# Nanobody variants against a polyketide cyclase

Target, a polyketide cyclase: MPVMQSRIIHLSVEKPWAEVYDFAANPGNMPRWAAGLAGGLEADGEDWIAKGGPLGEVRVNFAPHNEFGVIDHVVTLPDGLKVYNALRVTPNGSGTEVSFTLLRLEGMTDEDFEQDASAITADLEMLKSLLEAD

Starting nanobody (both chains numbered sequentially): ELQLVESGGGLVQAGGSLTVSCAASGDTFGVTVMGWSRQAPGKERELVAEINTGGITKYADTVKGRFTISRDNAKNTLYLQMNSLKPEDTAMYYCAALTVSYQIRIDHWGQGTQVTVSG

Predicted starting complex, target first:
Amino acid sequence: MPVMQSRIIHLSVEKPWAEVYDFAANPGNMPRWAAGLAGGLEADGEDWIAKGGPLGEVRVNFAPHNEFGVIDHVVTLPDGLKVYNALRVTPNGSGTEVSFTLLRLEGMTDEDFEQDASAITADLEMLKSLLEAD
Amino acid sequence: ELQLVESGGGLVQAGGSLTVSCAASGDTFGVTVMGWSRQAPGKERELVAEINTGGITKYADTVKGRFTISRDNAKNTLYLQMNSLKPEDTAMYYCAALTVSYQIRIDHWGQGTQVTVSG
């Protein structure tokens, strides 16, 4: 498999790292800021089931609690394909840097890639807004 | 943007057969599952059948053995062959597709095609 084109989508949150990690790493909070998961997540053992519609089962497995800001997760699609999402939070002075590594999957057009970048940007902006409103 | 357009609905007598189809156009990247749901007047929408890109199918118990879902990945077209139709199969039939981009589950719906089973 070739090395894919990539883009790091990132922004700063004016809140302490521990607060940002605790909020963002909690799968129960993700539907509040990730628009594609607005239908909800339901815990099922160590996994989470992404709700939204009747078709197929989309499962999400999150990195366990850690002290390094790793909120990486694996999405398992109805056909068994796995998608790895690299979501990280790191200290930035008195605040936090949030980053997502977007990869251009085989078959993506420029428009597909930019649509994903825009969706991730909007989700991170929502996360920032929720955290900073407190 | 992904667009889903159903066709082939109509009036059919009980015991008859009908095929409905759904053409997917526009941005079809990331479609992992397509399927059919239906909604009868005054009832909740229910899943009828689904098929993934590898050809694996699932059916509602109420249609198993009578309905067959298939897809032509090259033409991005979904089919539902309905045999041994019953009056209770009368409903608006909606094409649906699931796309997943990064971690976002996105469900897409067509406008529907009416199937009416008389008798």

All structures and effects on binding were computed, and none was measured.

## 1. L98Y

The binder's L98, in CDR3, rested against target L55 and P78. The predicted verdict on L98Y was strongly destabilizing for binding, so the start remained the parent. No reliable pose emerged, but tyrosine was probably too bulky for a space that suited leucine.

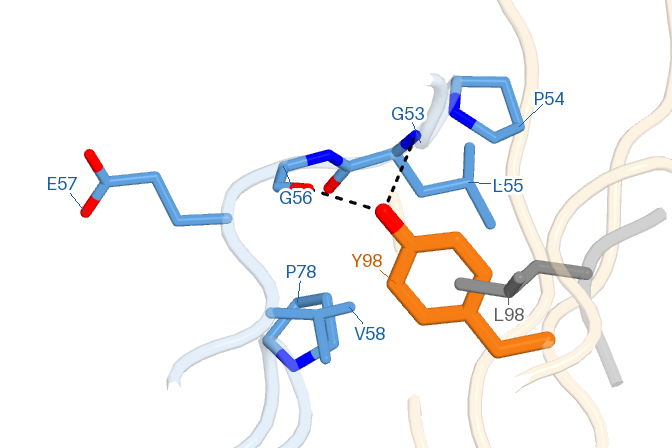
L98Y, with the old side chain gray, the new one orange, and target residues including L55 and P78 blue. Here and below, any dashes link polar atoms that lie close in one sampled model; a bond that most other predictions lack is treated as absent in the text.

## 2. G35I and Y102V

In CDR1, binder G35 grazed target L55. In CDR3, Y102 lay against target F100, A119 and I120, hydrogen-bonding to D123 and, through its backbone, to N85. With G35I and Y102V in place, the binder was predicted to fall far below the parent. The complex could not be modelled with confidence, and neither edit could be blamed individually.

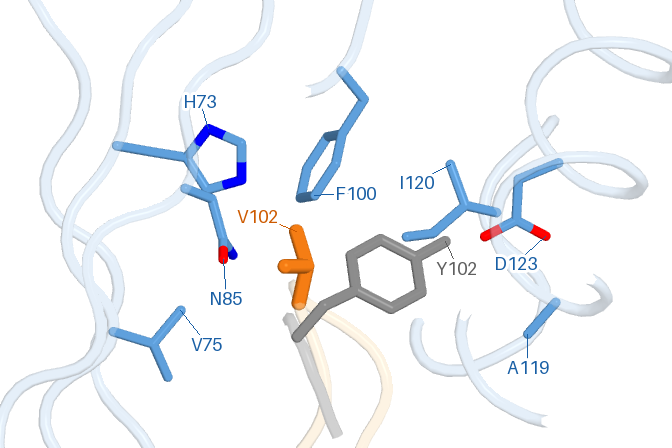
Y102V laid onto the parent's pose, near target N85, F100, I120 and D123.

## 3. G35S

G35S alone added a small polar side chain where the binder's glycine had grazed target L55. The computed binding call was a large loss. No dependable pose was found. Since even serine was costly, this position may have had no room for a side chain, which could also account for the previous variant.

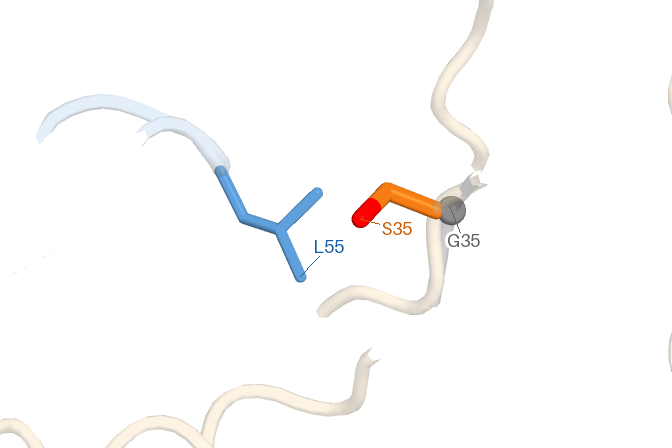
G35S laid onto the parent's pose, beside target L55.

## 4. D27N

Binder D27, in CDR1, held its negative charge close to target D112. The predicted affinity for D27N was improved, and this variant became the parent.

N27 hydrogen-bonded to D112, so a neutral amide of similar size had probably turned repulsion into attraction. Elsewhere, binder R105 gained contacts with target A50 and V58, while binder S101 and Y102 lost their hydrogen bonds to target D116 and D123, respectively.

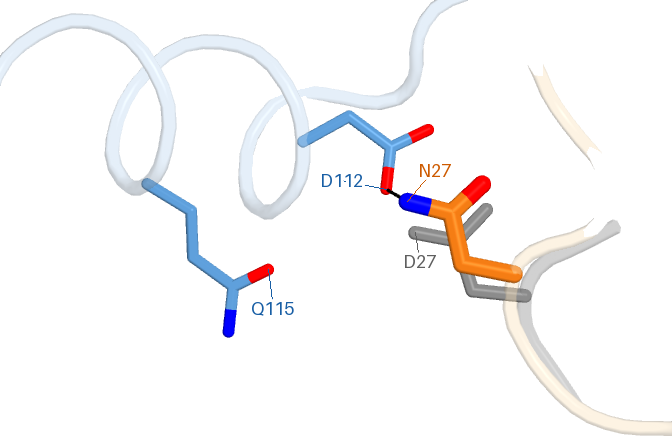
D27N beside target D112 and Q115.

## 5. F29E and A97D

Binder F29, in CDR1, leaned on the target loop of L105, G107 and M108, while A97, in CDR3, brushed target L55. The modelled verdict on F29E with A97D was severely destabilizing for binding. The pose was uncertain. Losing the aromatic ring, bringing an acid near target D112 or placing charge beside hydrophobic L55 could each have contributed.

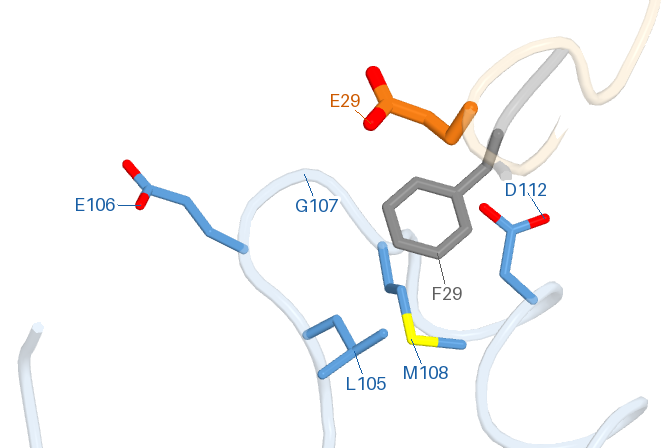
F29E laid onto the parent's pose, near target L105, G107, M108 and D112.

## 6. I104V

The binder's I104, in CDR3, nestled against target L37 and V75. With I104V in place, the binder roughly matched the parent in predicted binding, and the edit was not kept. Valine reached the same residues, suggesting that either branched hydrophobic side chain could serve this patch.

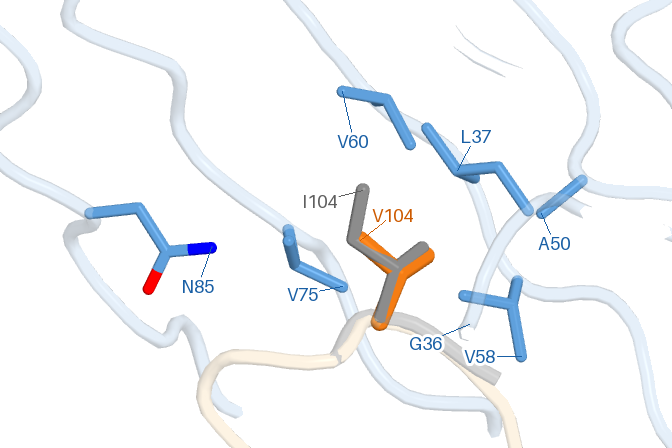
I104V among target residues including L37 and V75.

## 7. R105Q and D107H

In CDR3, binder R105 hydrogen-bonded to the target backbone at A50, G53, L55 and G56, and lay along A50, G52 and V58. Binder D107 also bonded to the G53 backbone. The predicted binding call for R105Q with D107H was a heavy loss.

Q105 retained only the bond to A50, and H107 merely skimmed the loop. Binder Y102 regained target D123 but lost its bond to N85. Dismantling the backbone bonds was the likely cause, though each edit's share was unresolved.

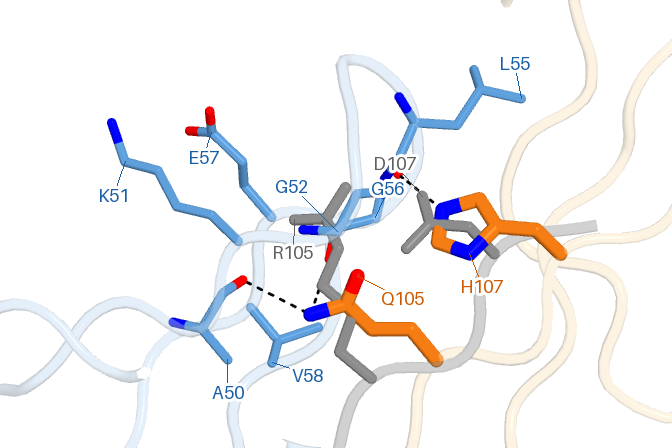
The R105Q and D107H variant near target A50, G52, L55, G56 and V58.

## 8. A97K

A97K put a long, charged side chain where the binder's alanine had only brushed target L55. Predicted affinity was badly compromised. No trustworthy pose resulted. Both variants with a charge here fared poorly, consistent with a need for a small, neutral residue, although only lysine was tested alone.

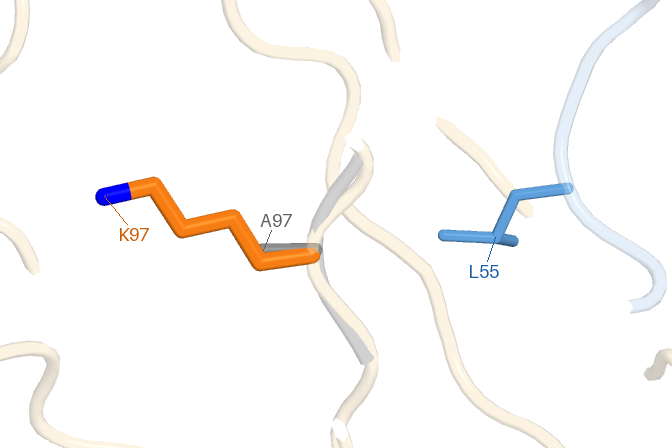
A97K laid onto the parent's pose, beside target L55.

## 9. R105L

R105L replaced the binder arginine that bonded to the target backbone at A50, G53, L55 and G56. The computed verdict was destabilizing for binding.

Leucine touched target G36 and V58, but its side chain could donate no hydrogen bonds. Other contacts shifted, with binder T53 and Y102 losing their bonds to target D79 and N85, respectively. Hydrophobic contact apparently could not replace arginine's polar grip.

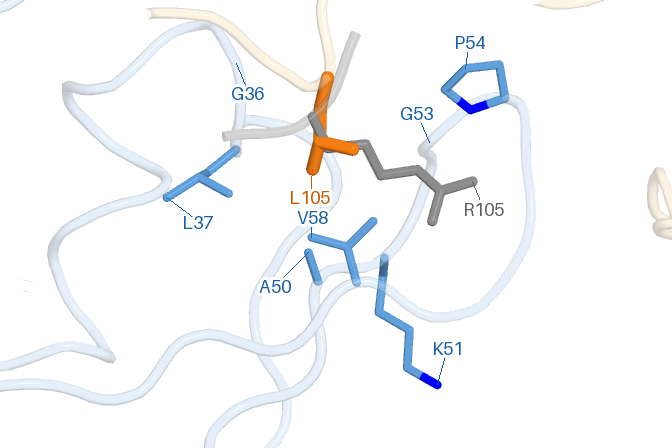
R105L near target G36, A50, G53 and V58.

## 10. N52I and R105G

Binder N52, in CDR2, made slight contact with target D79, while R105 held the target backbone between A50 and G56. With N52I and R105G in place, the binder was expected to underperform the parent by a wide margin. Its placement on the target was unresolved. Removing arginine was a plausible cause, given R105L, but N52I could have added to the loss.

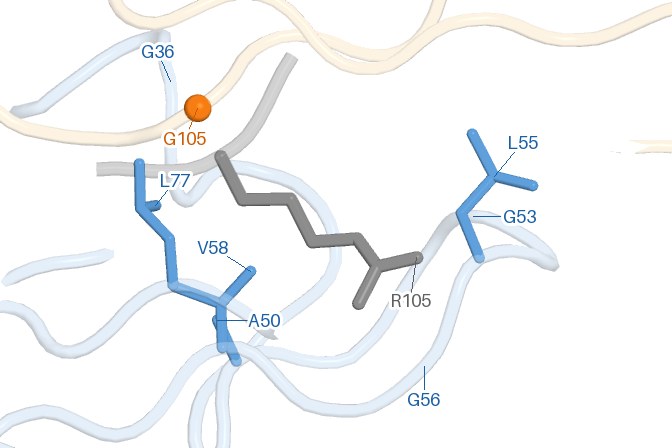
R105G near target A50, G53, L55 and G56.

## 11. Y102S

In the parent, binder Y102 sat against target F100, D116 and I120, with its backbone bonded to N85. The modelled binding call for Y102S was a gain, making this variant, which also carried D27N, the parent.

Serine kept the contacts with N85, F100 and I120 and added a hydrogen bond to D116. Binder N52 and W109 also settled against target D79 and G53, respectively. A short side chain probably placed its hydroxyl better for the helix residue D116.

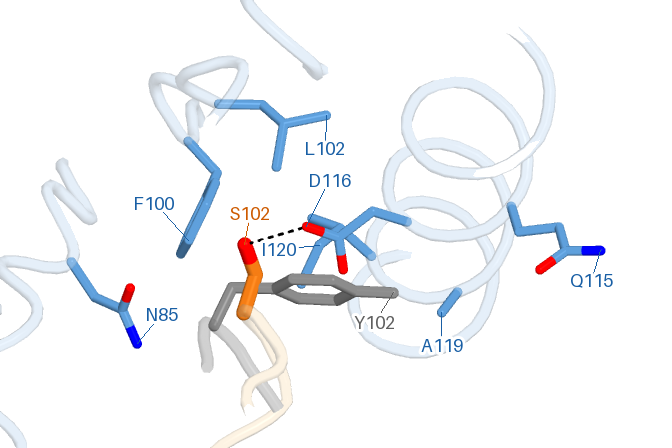
Y102S among target N85, F100, D116 and I120.

## 12. L98P

L98P changed the binder leucine that, in this parent, touched target P78. Computed affinity was greatly compromised. There was no credible pose to inspect, but proline may have distorted the CDR3 backbone. Together with L98Y, this suggested that the position depended on leucine's size and shape.

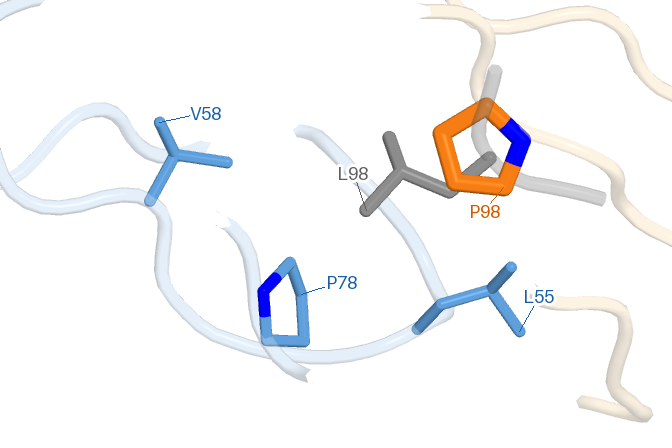
L98P near target L55, V58 and P78.

## 13. Q103W

Binder Q103, in CDR3, rested on target A119. The predicted verdict on Q103W was destabilizing for binding.

Tryptophan reached target M30, W33, A34, L37, H73 and F100 and hydrogen-bonded to D123. However, the neighbouring binder S102 lost its hold on target F100, D116 and I120. The large ring probably displaced interactions worth more than those it added.

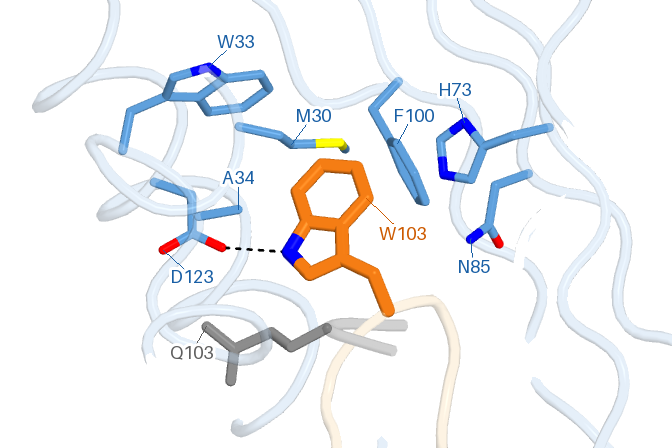
Q103W among target M30, W33, H73, F100 and D123.

## 14. T53S and G54D

In CDR2, binder T53 hydrogen-bonded to target D79, while binder G54 had no lasting target contact. With T53S and G54D in place, the binder was predicted to outperform the parent, and both edits were carried forward.

S53 kept the bond and also fitted against D79, which D54 only grazed. Binder F29 and I104 gained contacts with target E106 and H73, respectively. Losing threonine's methyl group may have allowed a closer fit, but neither edit was isolated, and the contacts suggested no benefit from an acid near D79.

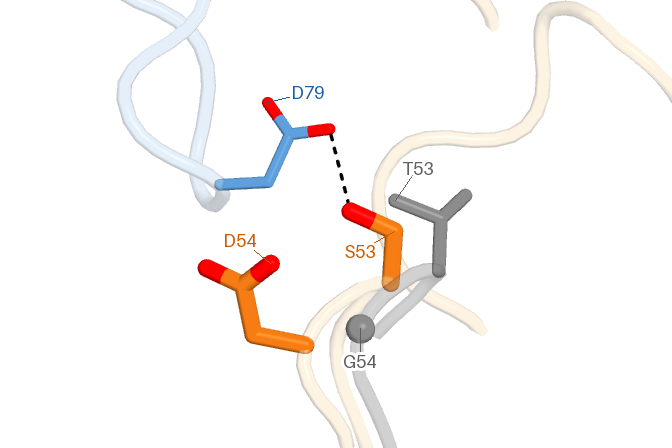
T53S and G54D beside target D79.

## 15. S101R and S102Y

Binder S101, in CDR3, lightly touched target V83, L105, M108 and D116. Binder S102 bonded to target N85 and D116 and lay against F100 and I120. The computed binding call for S101R with S102Y was a loss, so the parent was retained.

R101 formed salt bridges with target D112 and D116. Y102 bonded to D123 but gave up the bonds to N85 and D116, and binder F29, V100 and I104 also shed contacts. The salt bridges apparently could not offset these losses. This agreed with the earlier preference for serine at 102 but left arginine's own effect unknown.

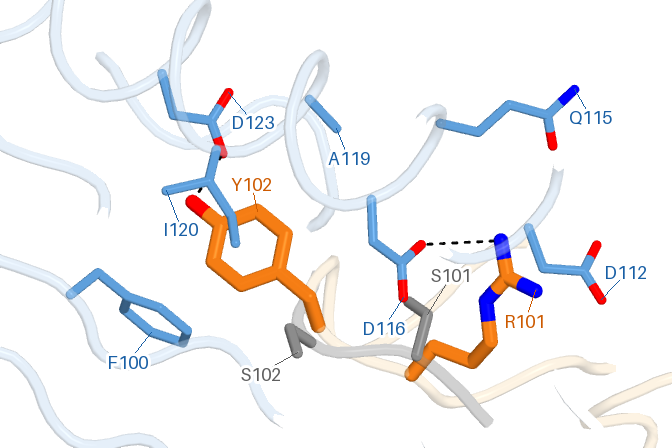
S101R and S102Y near target F100, D112, D116 and D123.

## What the predictions favored

The best design was variant 14, carrying D27N, T53S, G54D and Y102S, and it was predicted to bind far better than the start.

Final sequence: ELQLVESGGGLVQAGGSLTVSCAASGNTFGVTVMGWSRQAPGKERELVAEINSDGITKYADTVKGRFTISRDNAKNTLYLQMNSLKPEDTAMYYCAALTVSSQIRIDHWGQGTQVTVSG

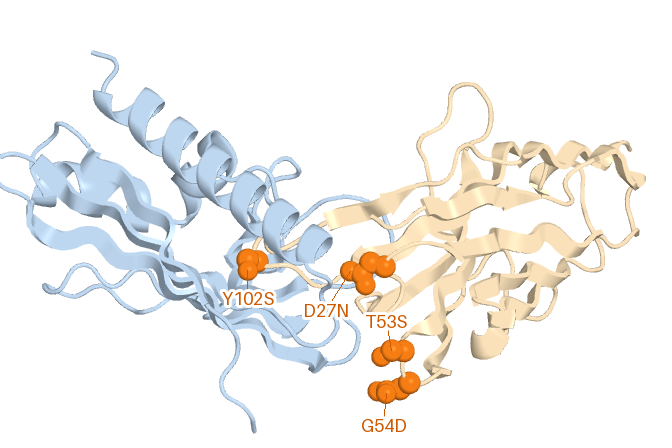
The final complex, with the target pale blue, the binder pale orange and side chains differing from the start as orange spheres.

The predictions favored a close grip on the target loop around G53 to G56. Binder R105 and D107 supplied hydrogen bonds to its backbone, while L98 made hydrophobic contact with target L55 and P78. Binder position 104 accepted isoleucine or valine against target L37 and V75.

Near the target's acids, they favored compact, neutral hydrogen-bonding residues on the binder: N27 facing D112, S102 facing D116 and, tested only alongside D54, S53 facing D79.

They argued against an acid at binder position 27, enlarging G35, adding charge at A97, replacing L98 or R105, and inserting tryptophan at 103, where new contacts came at a neighbour's expense.